Student: The target is the transcriptional regulator SlyA from Micrococcaceae.

Target sequence: MESNVPLKQAAEAWESLFRAQVAVMRRLQSSPEFKELTMREYDVLFNLTRCPTGWLRLNELNEHVLLSQPSLSRMVERLEAKGLVCRRPAAEDQRGVELSLTEEGRQVQRRLGRVHVEDIHAMMTASLSGDELDELRRLTDKLRGGLPATDAKSRVRAAGGRRSGAAAKA

Starting binder: MSSKEILEKLYAIMEAIKEKNPNNPDLAAILEEQMEDIREVIDDGDLDEDELKEFYQFNKGYLLNAVRIFGADPSFAELLKSL

Computed backbone of the complex, before any changes:
């Protein structure tokens, strides 16, 4: 990317993205399906369904939700107490934990997900065409894929291309 | 100042922002969600010092962006930065 883009143009694009995220989330969270389970709790269940192995590390889950890791950990404890999530020690790191859905958690996710998808469709298509939705996805995927790694545990990205990043940074 | 004291001050700043911006529903939604999280963390006392710092930095950073973007009085951004 060329570095000749004005500072103001980049800032305005970021602010527009931030405003859209807040507005969409506020409206989705107000939907009646989130009376017994918050939308953030639902997002945790949803992201666990997308794991191919069925078990996901807490820090990997955190890459998909907009919460601090302590907040996510506290939420997972509540979901476990509700019988929706279970945990196990990570095989190679006894301090780490892996998370999975219980059968009840899968059933709750499926039930809420059917209604939630319709709400998303209605909201997104109210102002955006199919072509604009495709472009939005392309642009946000491009932005996300170009961001630098945030810690040493992001070595998964590096493993696909070359040497793993063994050095820890403070 | 302890991490708990910093969180209590952050909560108070959020309350002030909410009072001074009653007709901004997007900002209100952010504030209500974060204030609920902060109250639970303060009341439960279940986080260690490192976790409290991570929790605080996340909430402060998100709030600084929200204050700027939704047009709260710039004095609130300065107050947050000083904390």
């Amino acid at each position: 990317m060329e570095s000749n883009v004005p500072l103001k143009q980049a800032a305005e694009a970021w602010e527009s993205l931030f405003r859209a995220q807040v507005a969409v989330m506020r409206r989705l969270q107000s939907s009646p399906e989130f009376k017994e389970l918050t939308m953030r709790e639902y997002d945790v269940l949803f992201n666990l369904t997308r794991c191919p192995t069925g078990w996901l590390r807490l820090n990997e889950l955190n890459e998909h939700v907009l919460l601090s890791q302590p907040s996510l950990s506290r939420m997972v404890e509540r979901l476990e107490a509700k019988g929706l999530v279970c945990r196990r020690p990570a095989a190679e790191d006894q301090r780490g934990v892996e998370l999975s859905l219980t059968e009840e958690g899968r059933q709750v996710q499926r039930r809420l997900g059917r209604v939630h998808v319709e709400d998303i469709h209605a909201m997104m298509t109210a102002s955006l065409s199919g072509d604009e939705l495709d472009e939005l996805r392309r642009l946000t995927d491009k932005l996300r894929g170009g961001l630098p790694a945030t810690d040493a545990k992001s070595r998964v990205r590096a493993a696909g291309g070359r040497r793993s990043g063994a050095a820890a940074k403070a | 100042m302890s991490s708990k004291e910093i969180l209590e001050k952050l909560y108070a700043i959020m309350e002030a922002i909410k009072e001074k911006n009653p007709n901004n529903p997007d900002l209100a939604a952010i504030l209500e969600e974060q204030m609920e999280d902060i109250r639970e963390v303060i009341d439960d006392g279940d986080l260690d010092e490192d976790e409290l710092k991570e929790f605080y930095q996340f909430n402060k950073g998100y709030l600084l962006n929200a204050v700027r973007i939704f047009g709260a009085d710039p004095s609130f951004a300065e107050l947050l930065k000083s904390l």

Tutor: All the structures and changes in binding discussed here come from computation, not measurement.

Student: What does D46E do to the binder?

Tutor: Predicted affinity is lower than for the starting design, which remains the reference. D46, in a binder loop, forms a salt bridge with target R74, despite lying near the like charge of target E77. The longer glutamate finds no lasting partner, the pose shifts, and binder E51 leaves target P70. Keeping the charge is apparently not enough without the same reach.

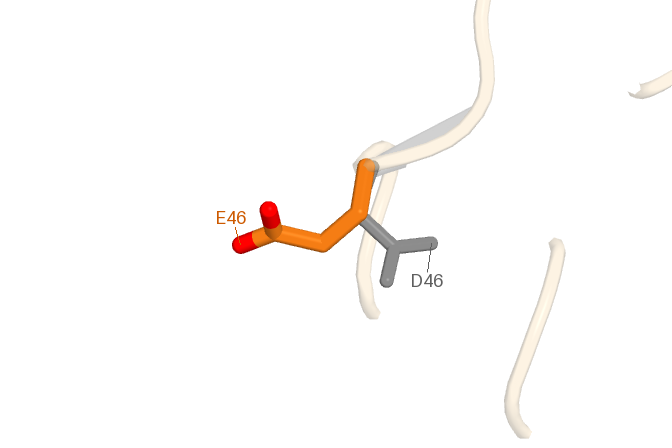
D46E, with the old binder overlaid on the new pose, the old side chain gray and the new orange; target residues, blue in these close-ups, are too distant to appear. Dashes in these pictures mark polar contacts in a single prediction; some don't hold up in repeat predictions, and the text doesn't count them.

Student: And L47Y, next door?

Tutor: The calculation disfavors it. Leucine lies against target P70 and R74, whereas tyrosine keeps only P70. Binder V41 and D46 also lose R74, suggesting that the bulky ring disturbs the whole cluster around that arginine.

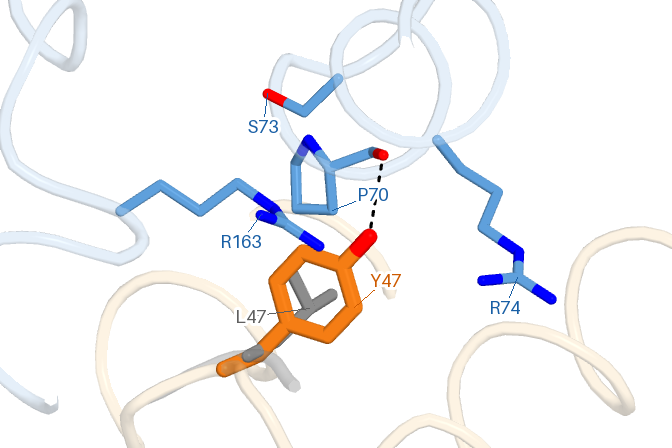
L47Y near target P70, S73 and R74, with the old binder overlaid on the new pose.

Student: What about D37Y+I69M?

Tutor: This pair is predicted to be strongly deleterious. In the reference, D37 in binder helix 2 pairs with target R40, while I69 in helix 3 nestles against target E15, F18 and R19, with a backbone hydrogen bond to R19. The mutant cannot be placed reliably, and either mutation could be responsible.

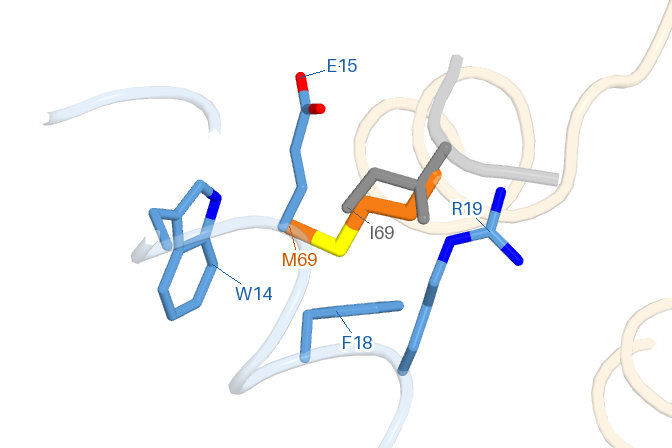
I69M overlaid on the reference pose, with target W14, E15, F18 and R19.

Student: How does E54N fare?

Tutor: Predicted affinity is much lower. E54, in binder helix 3, rests on target P70, and the shorter asparagine makes no consistent contact. Binder E51 also loses P70, and V41 gives way to E40 against target R74. The carbon stem of glutamate may be what suits the proline ring.

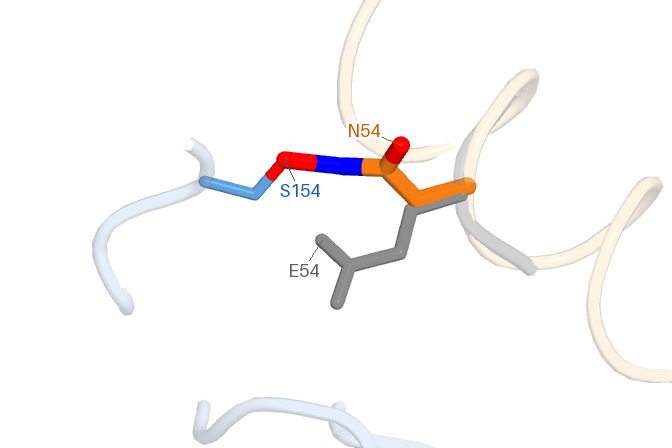
E54N with target S154, the old binder overlaid on the new pose.

Student: Y62F removes only a hydroxyl. What happens?

Tutor: It is disfavored by the calculation. Both rings sit against target F18 and L66 from binder helix 3, so the contacts do not explain the preference for tyrosine.

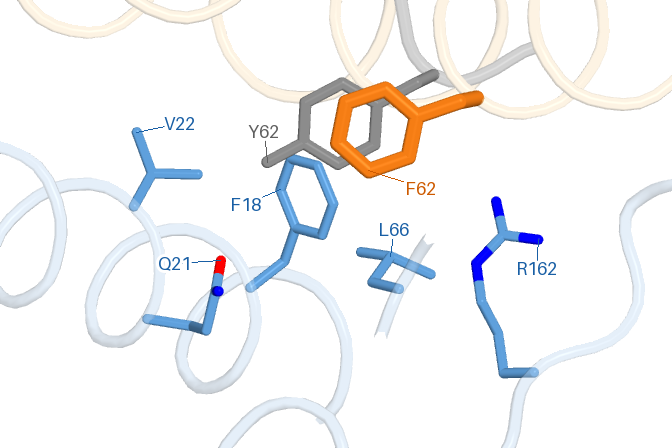
Y62F among target F18, Q21, V22, L66 and R162.

Student: And F58I?

Tutor: Predicted affinity falls sharply, and no trustworthy pose emerges. Binder F58 covers the target loop formed by L66, L67 and S68. Isoleucine is also hydrophobic, but probably cannot span that stretch as a flat ring does.

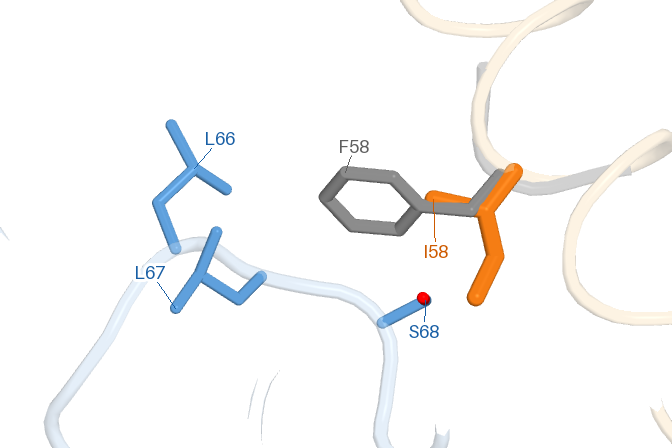
F58I overlaid on the reference pose, with target L66, L67 and S68.

Student: What comes of E54Y+R68N?

Tutor: The calculation strongly disfavors it. Y54 gives up target P70 and merely grazes S154, while N68 loses the arginine's faint contact with target W14 and E15. Binder E51 loses target P70 and binder F70 loses target R19. New packing appears, including binder F55 on P70, but evidently does not compensate. The two mutations' effects cannot be separated.

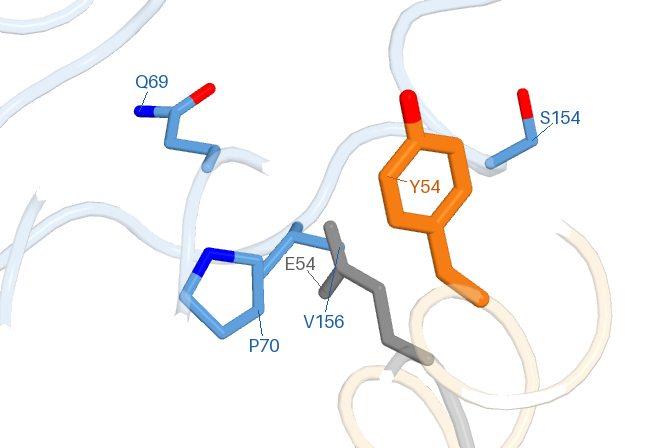
E54Y with target Q69, P70, S154 and V156.

Student: How about I30V+E54R?

Tutor: Predicted affinity is lower. Valine preserves the contact of I30, in binder helix 2, with target V22. R54 fails to settle on target P70, and binder V41 loses target R74. Position 54 shows the clearer change, but the valine may contribute too.

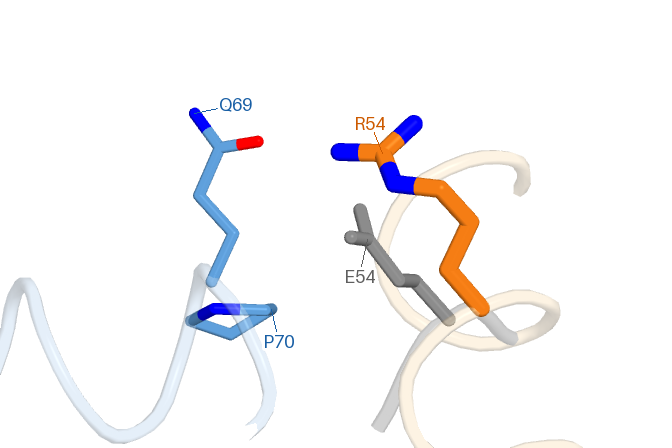
E54R with target Q69 and P70.

Student: And E40D+F55Y?

Tutor: Together they are predicted to be neutral, so the reference stays. Binder E40 forms salt bridges with target R74 and R78, while aspartate only brushes R74. Binder position 55 remains marginal near target S68 and S71. Binder D37 loses its bridge to target R40 as well, so these ion pairs may be dispensable, unless the tyrosine offsets their loss.

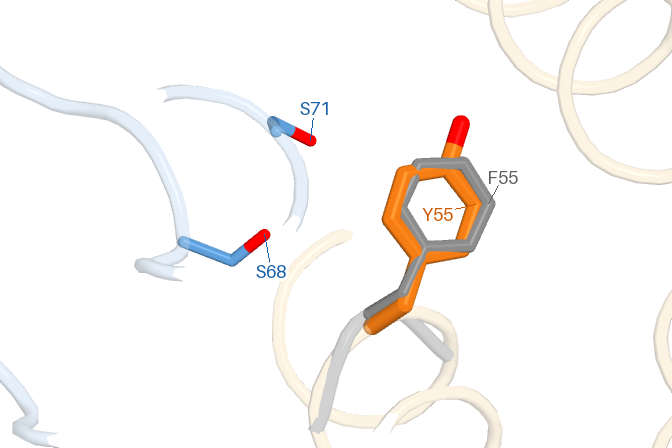
F55Y with target S68 and S71, the old binder overlaid on the new pose.

Student: What does N65T+F70Y do?

Tutor: Predicted affinity is higher, and this mutant becomes the reference. Both positions are in binder helix 3. T65 touches target F18 as asparagine did, and Y70 keeps target F18 and R19 but releases V22. Binder I30 now reaches F18 too. Closer packing around that ring could explain the gain, though neither mutation can be credited alone.

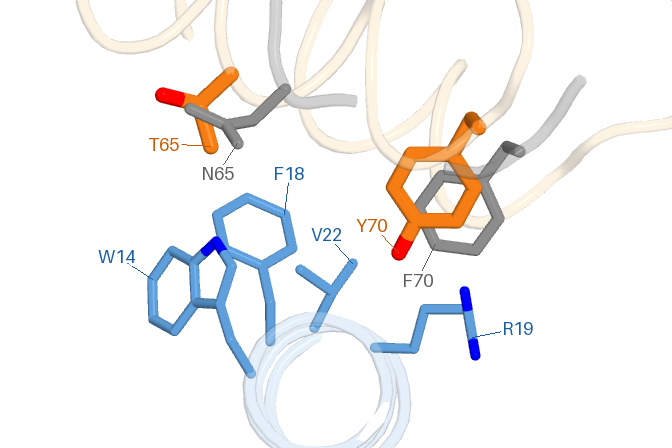
N65T and F70Y with target W14, F18, R19 and V22.

Student: What about adding D37E?

Tutor: The calculation favors it, so it joins N65T+F70Y in the reference. Aspartate forms a salt bridge with target R40, whereas glutamate hydrogen-bonds to target S71. The extra methylene plausibly brings the serine hydroxyl within reach, while binder E33 still pairs with R40.

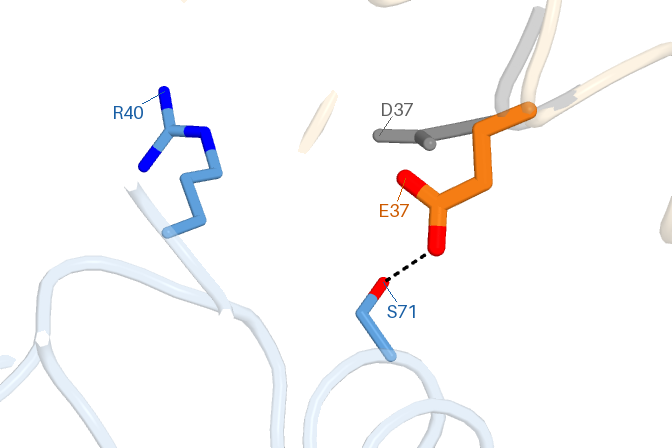
D37E with target R40 and S71.

Student: How does D26K+Y62H compare with that?

Tutor: Predicted affinity is far lower, with no dependable pose. Binder D26 lies against target V22 and A23 and pairs with R26, which lysine would be expected to repel. Histidine offers target F18 a smaller, more polar ring than Y62 does. Either change might account for the result.

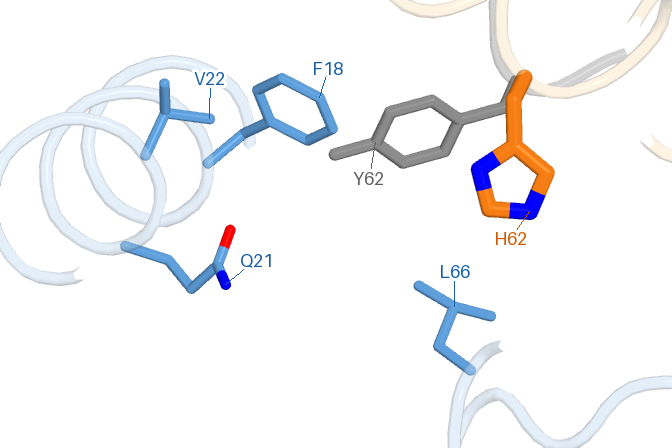
Y62H overlaid on the reference pose, with target F18, Q21, V22 and L66.

Student: What does I30V do by itself?

Tutor: It is predicted to be deleterious. In this reference, I30 touches both target F18 and V22, while valine reaches only V22. The missing carbon seems to leave a gap beside the ring.

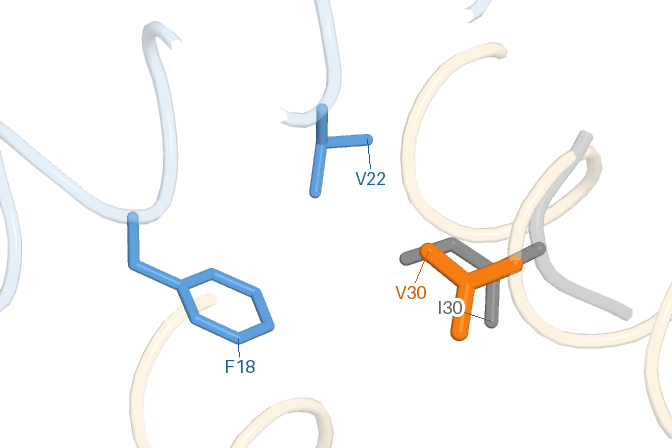
I30V with target F18 and V22.

Student: And E54Q?

Tutor: Predicted affinity is essentially unchanged, and the mutation is not kept. Glutamine rests on target P70 just as glutamate does. Set beside asparagine in the earlier reference, this suggests that length matters more than charge here.

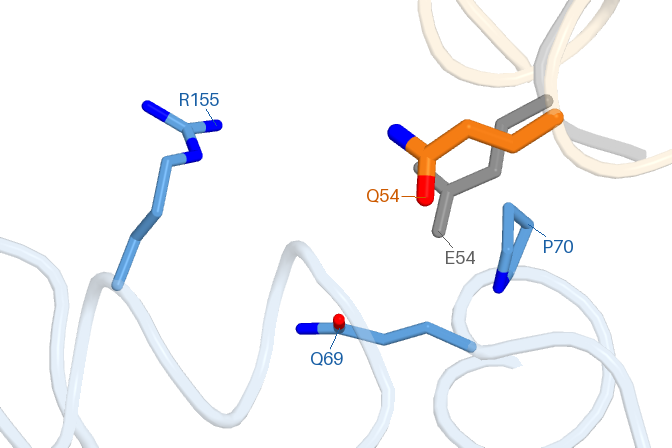
E54Q with target Q69, P70 and R155.

Student: What about L47M?

Tutor: It is predicted to be neutral, so leucine stays. Methionine retains both target P70 and R74, presumably because a flexible chain fits where tyrosine's ring does not. Binder E40 gains a salt bridge to R74, with no evident benefit.

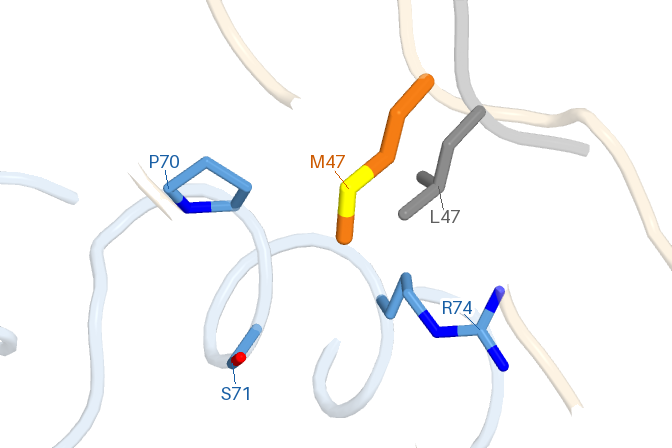
L47M with target P70, S71 and R74.

Student: And the combination, L47M+E54Q?

Tutor: The calculation neither favors nor disfavors it, and the reference stands. Both side chains keep target P70, M47 keeps target R74, and the bridge from binder E40 reappears, much as in the single mutants.

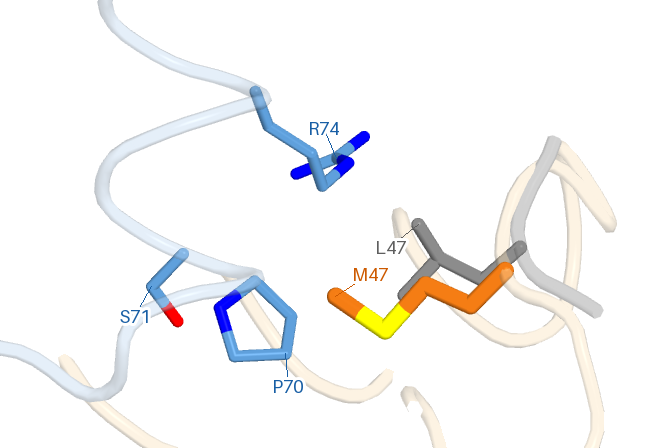
L47M in the double mutant, with target P70, S71 and R74.

Student: What happens with D44E+F55L?

Tutor: Predicted affinity is much lower. E44, in binder helix 2, keeps the salt bridge to target R74 and adds packing there, but binder L47 loses that arginine. L55, like phenylalanine, only skims the target. Binder E37 gains packing on target S71, and binder E40 a bridge to target R78. These contacts do not explain so large a drop or single out either mutation.

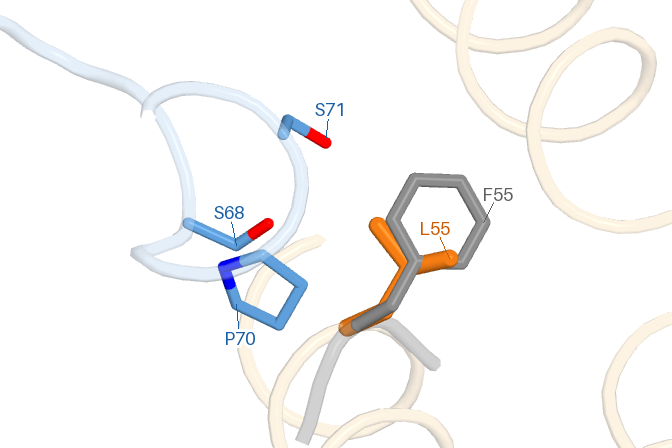
F55L with target S68, P70 and S71.

Student: And I30V+N59H?

Tutor: The pair is disfavored by the calculation. V30 again loses target F18. Binder N59 has no persistent target contact, and histidine only grazes target S71, while binder E40 gains its bridge to target R74. Since I30V is disfavored alone, it may suffice to explain this result.

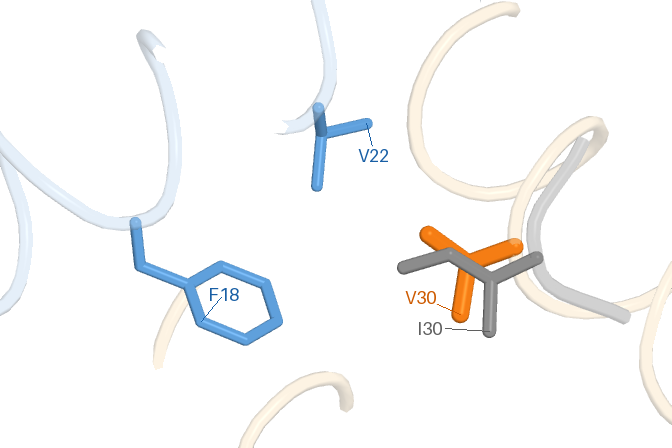
I30V in the double mutant, with target F18 and V22.

Student: Which design comes out best overall?

Tutor: The one carrying D37E+N65T+F70Y. Its predicted affinity is far higher than that of the starting design, and its interface is modelled with confidence.

Final binder: MSSKEILEKLYAIMEAIKEKNPNNPDLAAILEEQMEEIREVIDDGDLDEDELKEFYQFNKGYLLTAVRIYGADPSFAELLKSL

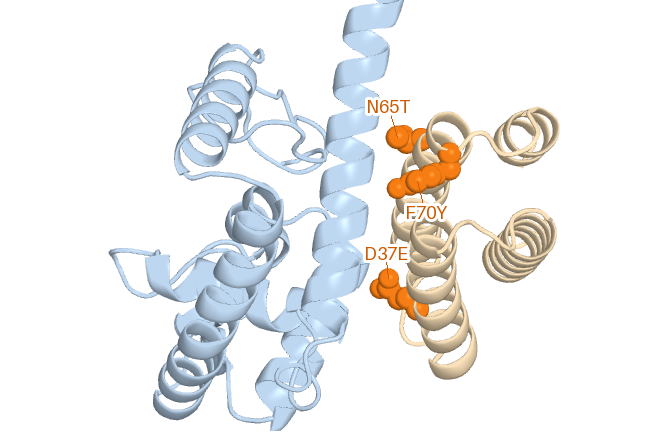
The final complex, with the target pale blue, the binder pale orange and the side chains that differ from the start as orange spheres.

Student: So what does this target want from a binder?

Tutor: The predictions favor surrounding target F18 with binder I30, Y62, T65, I69 and Y70, although T65 and Y70 are supported only as a pair. They prefer isoleucine to valine at 30 and tyrosine to phenylalanine at 62, and favor the ring of binder F58 over the target's L66 to S68 loop. Near target P70, they accept leucine or methionine at binder position 47, and glutamate or glutamine at 54.

Acidic binder residues face the target's arginines, with D26 at R26, E33 at R40, and D44 and D46 at R74. Reach appears to matter, since aspartate is preferred at 46 but glutamate at 37, where it meets target S71. The predictions argue against trimming the side chains at 30, 54, 58 and 62, putting tyrosine at 47, or assuming that another salt bridge will help.